# A minibinder against a Streptacidiphilus anti-sigma factor antagonist

The target was an anti-sigma factor antagonist from Streptacidiphilus.

Target sequence: MPAFLRPGDRTTGSYAPRSARPVAAPAAHVCCTHFLVRTDVLDDAVVLRLSGELDRAAVPCLLHAVERALVRGRHRLVLDMEALRFCDAGGVGGLITARRAAEAVAVRMFVARPSRLLRRLLSLCRVSACFPTLP

Starting binder sequence: MDEIEELLEEFREFMDSIKDEKSGNAEETFEKIMEMYDFFQERFEEYARRNGLPNPRLRLILIPDEDDDVLYVILVARFGGKRKVVTAPLKIRR

Predicted complex (target, then binder):
């Protein structure tokens, strides 16, 4: 399992990068250097904060984070896109796959703060009804 | 002809073949584009592997025009320090 995240690890001790978690330099396909997901677990939702560029190469990273979020036992999954700077057709495909994965376990997926361009793209591809936006 | 240039031309020809599809809906057209993109992605990655090109990247960018009447489909291929771009318009049926 590639490690792309670097959550603050307070463990002091030997040097090894694993004192800050098993964080190796990102591998090409699993920890893309251009896309990052930060997870916040709330009482009623899991929020995945997306940043960087969501393209086909980033989709495995997105889906890994989604899978981990879906086992947290919350009824809502929120993809927060305020820091997402780019999304292409491959990224949209990944979002559709994420929605289907959530649907399969009765978790409702929402999109928060998509760019104007992404919102228009989702609407034109007839996927907007599957990505309700949080107020 | 260079194998990459042939791939890009095939993409252009595919887009031209669907640009005036009168009976299709946007969802079906998007699915056709994604299937074609997956096919080109596999060929592009194999080409890069055979030629020892690190970090190949093929992106498919979709940009609607101001009135949402045209969707610009942009294929961007990066390989071996080079970049090639092909743009094709697609009329959006409402």
């Amino acid at each position: 399992m590639p490690a792309f995240l670097r959550p603050g690890d307070r463990t002091t001790g030997s040097y090894a990068p694993r004192s800050a978690r098993p964080v190796a330099a990102p591998a090409a396909h699993v920890c893309c250097t251009h896309f990052l997901v930060r997870t916040d677990v709330l009482d009623d939702a899991v929020v995945l904060r997306l940043s960087g560029e969501l393209d086909r190469a980033a989709v495995p990273c997105l889906l890994h984070a989604v899978e981990r979020a879906l086992v947290r036992g919350r009824h809502r999954l929120v993809l927060d896109m305020e820091a997402l700077r780019f999304c292409d057709a491959g990224g949209v495909g990944g979002l559709i796959t994420a929605r289907r994965a959530a649907e399969a376990v009765a978790v409702r997926m929402f999109v928060a703060r998509p760019s104007r361009l992404l919102r228009r793209l989702l609407s034109l591809c007839r996927v907007s009804a599957c990505f309700p936006t949080l107020p | 002809m260079d194998e990459i240039e042939e791939l890009l031309e095939e993409f252009r020809e595919f887009m031209d073949s669907i640009k005036d599809e009168k009976s299709g809906n946007a969802e079906e057209t998007f699915e056709k584009i994604m299937e074609m993109y997956d096919f080109f992605q596999e060929r592009f990655e194999e080409y890069a592997r055979r030629n020892g090109l690190p970090n190949p990247r093929l992106r498919l960018i979709l940009i609607p025009d101001e009135d949402d009447d045209v969707l610009y489909v942009i294929l961007v291929a990066r390989f071996g320090g080079k970049r090639k771009v092909v743009t094709a318009p697609l009329k959006i049926r409402r």

Every structure and outcome reported here came from computational prediction rather than measurement.

## The second helix and first strand

The double mutation Y37->L and Q41->E ranked worse than the starting binder. Both positions, on the binder's second helix, packed against target R56 before and after, and E41 added a salt bridge to it. The contacts did not explain the decline, although the new charge pair was evidently not enough to prevent it.

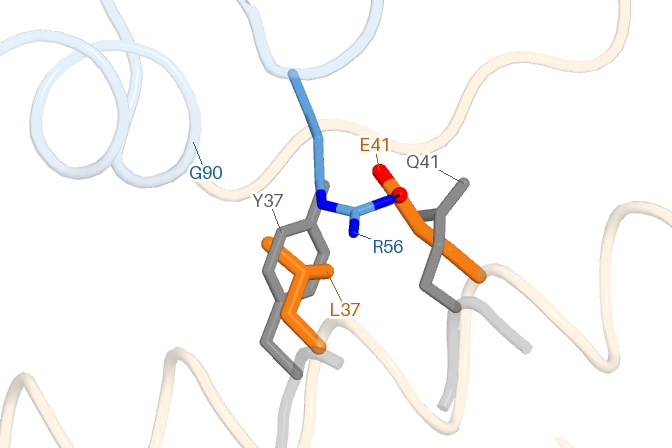
Y37->L and Q41->E near target R56 and G90, with old side chains gray, new ones orange and target residues blue. The close-ups each come from a single predicted structure, whose polar contacts are dashed; a bond that most other predictions lack is treated as absent in the text.

L60->T, on the binder's first strand, was computed to be unfavorable. The leucine had packed on target A89 while its backbone hydrogen-bonded to target D88 and A89. Threonine formed polar contacts with both, but lost the packing and the backbone-to-backbone bond, and the pose shifted. A larger nonpolar side chain probably seated the strand better.

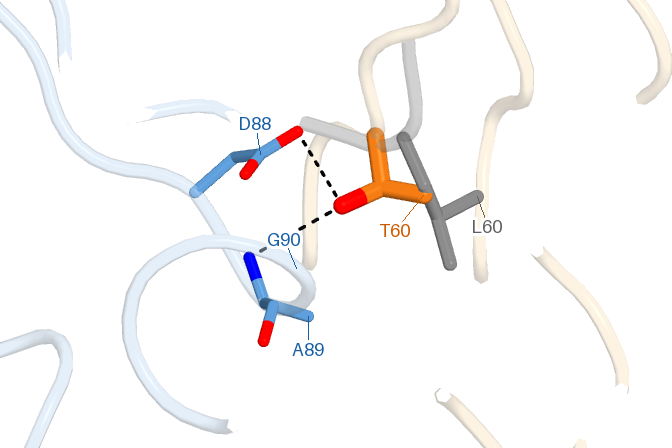
L60->T beside target D88, A89 and G90.

## Loops and strand contacts

A variant carrying D68->G and R94->A ranked worse. Binder loop residue D68 had formed a salt bridge with target R120 and packed on target L124, whereas glycine scarcely reached either. Position 94 had no stable contact in either form, so the loss of D68 was the likelier cause.

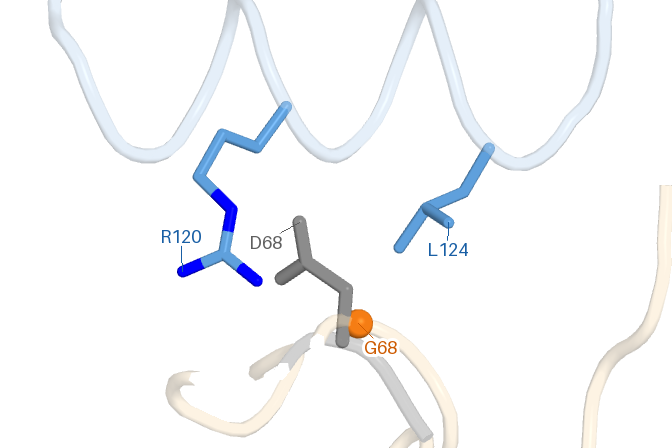
D68->G near target R120 and L124, with the old binder laid onto the new pose.

The strand mutation L62->V was computed to be unfavorable. Leucine had touched both target A89 and L121, but valine reached only L121, and binder I92 lost its contact with target L124. One carbon shorter, valine seemed too small to span this nonpolar patch.

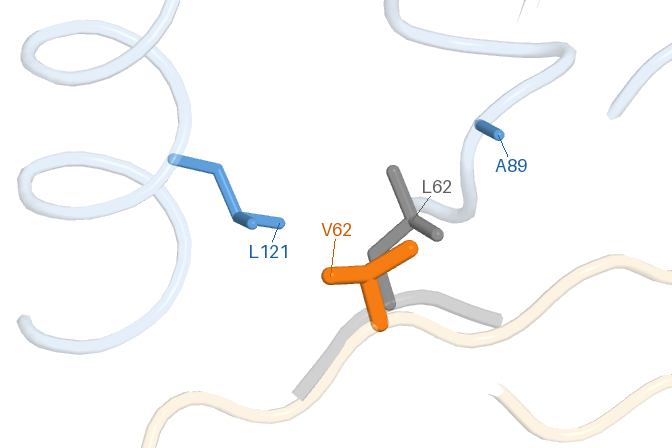
L62->V with target A89 and L121.

Together, Q41->S, R59->T and L60->Y ranked far worse. Binder R59 had formed salt bridges with target E53 and D55 and lain against target F86, while Q41 packed on target R56 and L60 on target A89. The variant could not be placed reliably on the target. Lost charge pairing and a bulky ring at position 60 were both plausible causes.

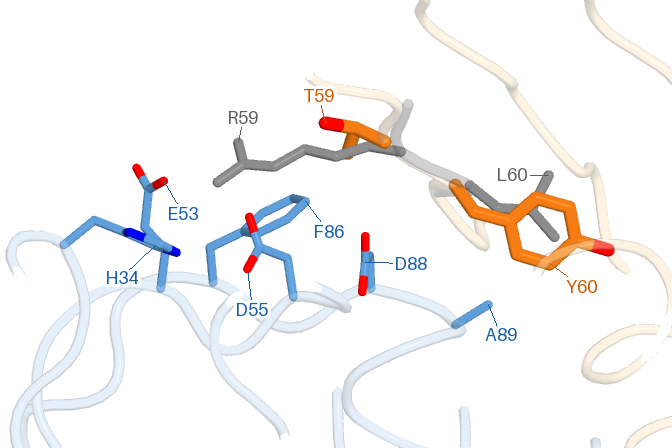
R59->T and L60->Y with target H34, E53, D55, F86, D88 and A89.

R59->L, L60->K and L62->V were computed to be strongly unfavorable in combination. Again no dependable binding arrangement was predicted. The set removed the arginine that paired with target E53 and D55, put a charge where leucine had met target A89, and included a valine already unfavorable alone.

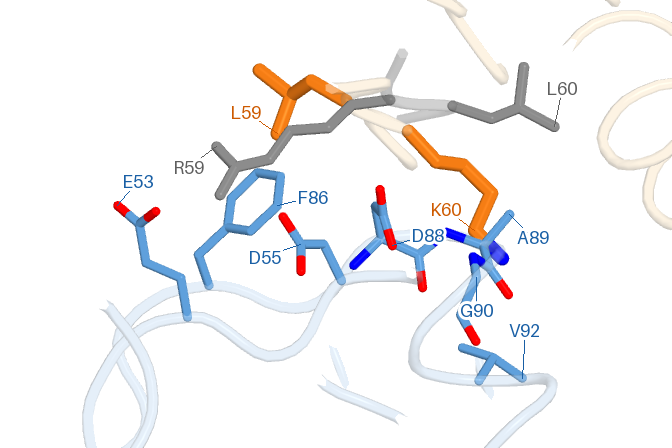
R59->L and L60->K laid onto the earlier design's pose, near target E53, D55, F86, D88 and A89.

## Charged and nonpolar contacts across the binder

E27->D left the ranking essentially unchanged, and the starting binder remained the parent sequence. On the second helix, glutamate had only grazed target R126, and aspartate packed against it. The conserved negative charge presumably suited this basic neighborhood at either length.

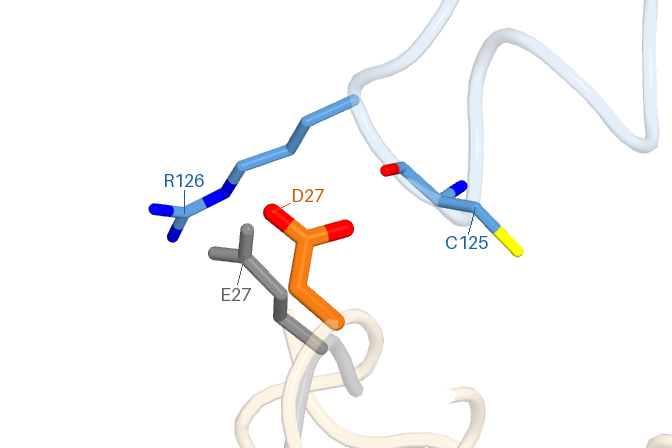
E27->D near target C125 and R126.

The variant with R59->M, I61->V and D65->V ranked far worse. M59 and V61 still packed on target F86, but the salt bridges to target E53 and D55 were gone. Target R120 also lost its backbone hydrogen bond with binder position 65 and its salt bridge with binder D68. Nonpolar contact apparently could not replace these polar links, though no single mutation could be blamed.

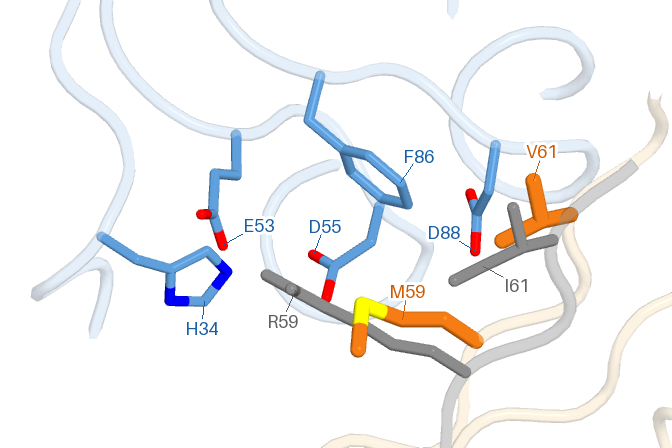
R59->M and I61->V with target H34, E53, D55, F86 and D88.

The helix mutations F30->Y and Y37->N were computed to be neutral together. Y30 kept the ring's packing on target V92 and C125. N37 gave up target R56 and only brushed target A89 and G90, while binder E45 gained a salt bridge to R56, perhaps compensating.

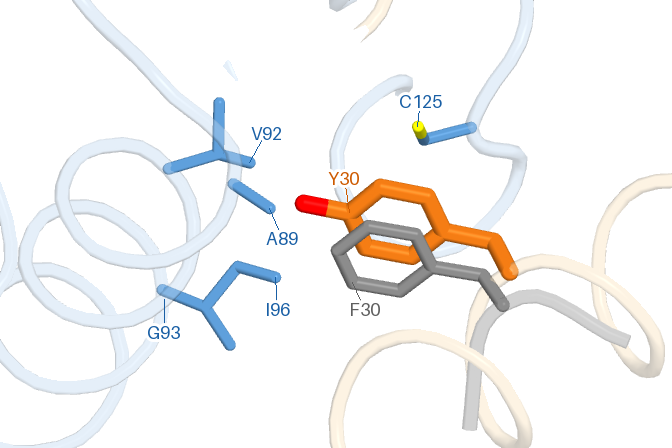
F30->Y among target A89, V92, G93, I96 and C125.

With I92->M, the ranking stayed about the same. This binder loop residue went from packing on target L124 to hardly meeting it, suggesting that the contact contributed little.

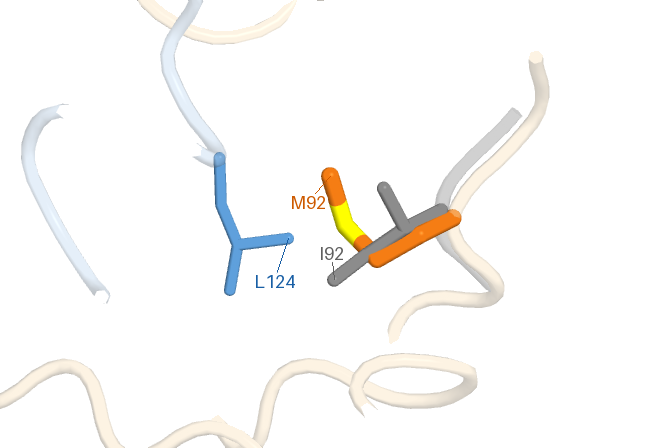
I92->M near target L124, with the old binder laid onto the new pose.

## The helices and the surface around target A89

M34->N was computed to be favorable, and this variant became the parent sequence. Methionine, on the second helix, had packed on target A89, whereas asparagine hydrogen-bonded to that residue's backbone. Binder Y37 also gained a hydrogen bond to target D88 and packing on D88 and G90. The compact amide may have both satisfied an exposed backbone group and left room for the tyrosine.

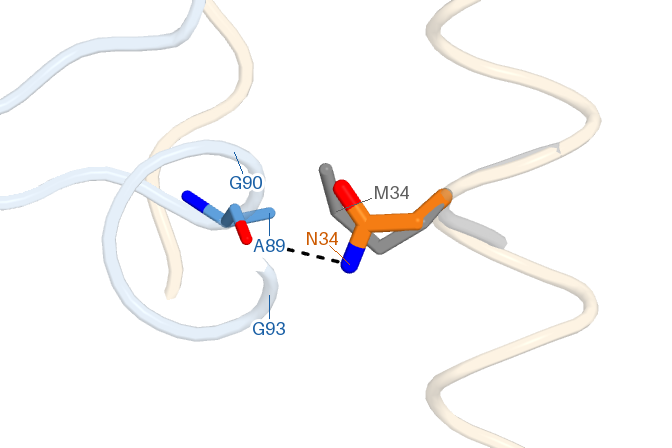
M34->N with target A89, G90 and G93, with the old binder laid onto the new pose.

E6->K ranked level with the new parent sequence and was not kept. Neither residue, on the binder's first helix, made lasting contact with the target. The pose shifted, for no reason evident from the contacts.

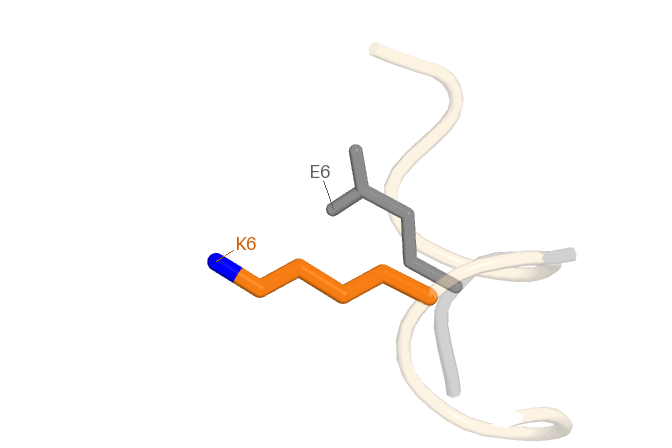
E6->K, with no target residue close enough to be drawn.

F30->H ranked worse. In this parent sequence, phenylalanine packed on target A89, V92, G93, I96 and C125. Histidine kept most of these contacts and hydrogen-bonded to the A89 backbone, but lost G93. Since tyrosine had been tolerated, the smaller, more polar ring was probably a poorer fit for this largely nonpolar surface.

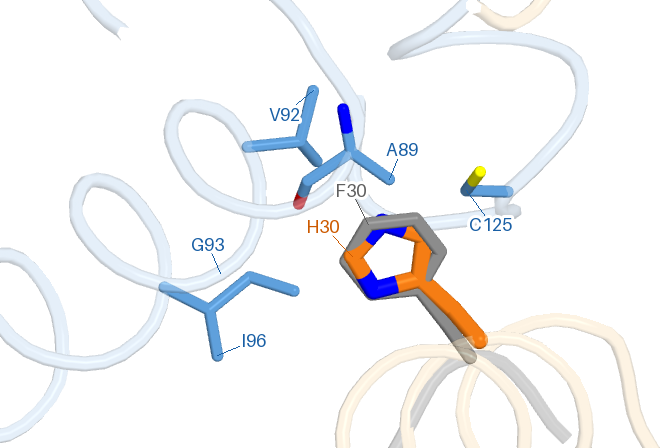
F30->H among target A89, V92, G93, I96 and C125.

The combination of N55->D, L60->I and V85->S was computed to be favorable and was carried forward on top of N34. Isoleucine preserved leucine's packing on target A89 and its backbone bonds to target D88 and A89. Binder positions 55, in a loop, and 85, on the third strand, had no stable target contacts. Isoleucine's preference for strands may have helped, but the contacts did not account for the gain or single out a mutation.

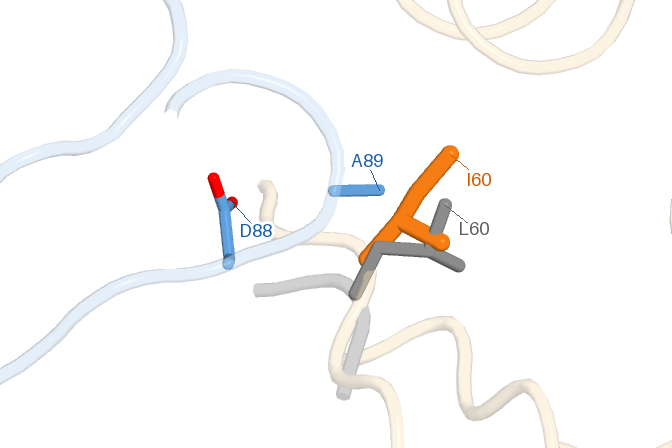
L60->I beside target D88 and A89.

## The target's arginines and the patch around C125

Introducing E27->R and Y37->R was computed to be strongly unfavorable. By this stage binder E27 packed on target I96 and formed salt bridges with target R99 and R100; R27 instead brought a positive charge close to R100. R37 did the same near target R56 and lost the tyrosine's contacts with target D88 and G90. Repulsion at both sites was a likely explanation.

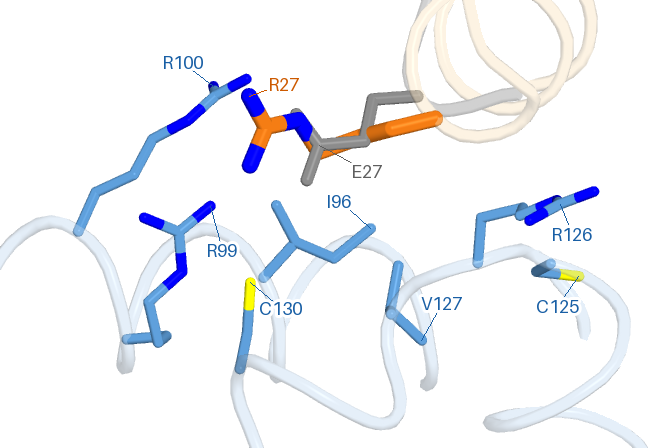
E27->R with target I96, R99, R100 and R126.

The variant with F30->W and D65->S ranked better and became the parent sequence. Phenylalanine had here packed only on target V92 and C125. Tryptophan also reached target A89 and I96 and hydrogen-bonded to the C125 backbone, while S65 retained the loop's backbone bond to target R120. Elsewhere, binder A26 met target R126 and binder I60 lost its bond to target D88. The larger ring plausibly drove the gain, although it was never tested alone.

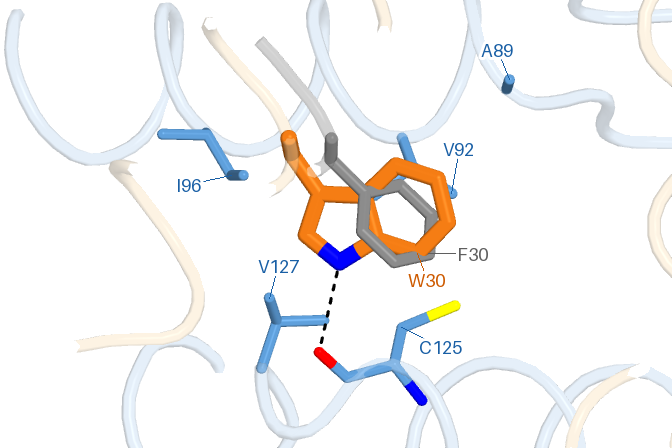
F30->W among target A89, V92, I96, C125 and V127.

Q41->L with R94->N made no appreciable difference to the ranking. L41 lost the glutamine's packing on target R56. Binder R94 had lain against the like-charged target R126, which N94 barely reached. Reduced repulsion may have offset the lost packing, or neither contact mattered much.

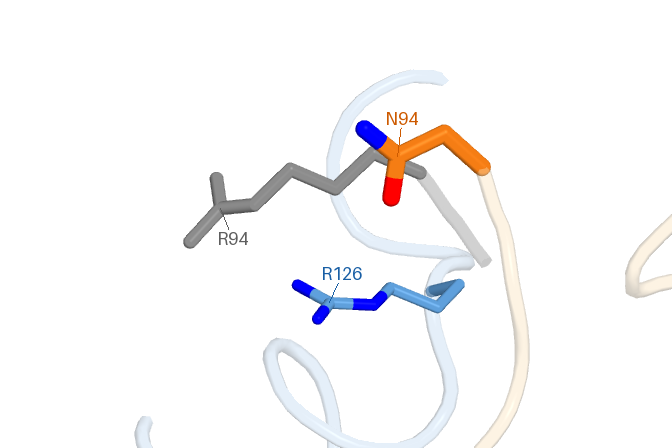
R94->N near target R126.

## What the target asks of a binder

The best design carried F30->W, M34->N, N55->D, L60->I, D65->S and V85->S. It ranked far better than the starting binder, and its interface was predicted with confidence.

Final binder sequence: MDEIEELLEEFREFMDSIKDEKSGNAEETWEKINEMYDFFQERFEEYARRNGLPDPRLRIILIPSEDDDVLYVILVARFGGKRKSVTAPLKIRR

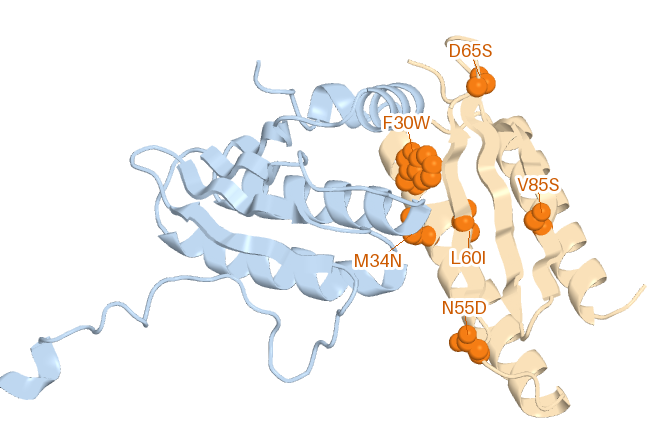
The final complex, with the target pale blue, the binder pale orange and side chains that differ from the start shown as orange spheres.

On the binder's second helix, the predictions favored a large aromatic ring at position 30, against target V92, I96 and C125, and asparagine at 34 to bond with the target's A89 backbone. Acidic residues at binder positions 27, 31 and 38 complemented target R99, R100 and R56, while Y37 reached target D88.

Along the first strand, they favored arginine at 59 for target E53 and D55, isoleucine or leucine at 60 against target A89, and leucine at 62 to span target A89 and L121. The following loop held target R120 through backbone hydrogen bonds.

Changes to avoid, by the same predictions, were threonine at 60, valine at 62 and histidine at 30. Variants that replaced R59, removed D68 or placed arginines at 27 and 37 also ranked worse, though each involved several mutations at once.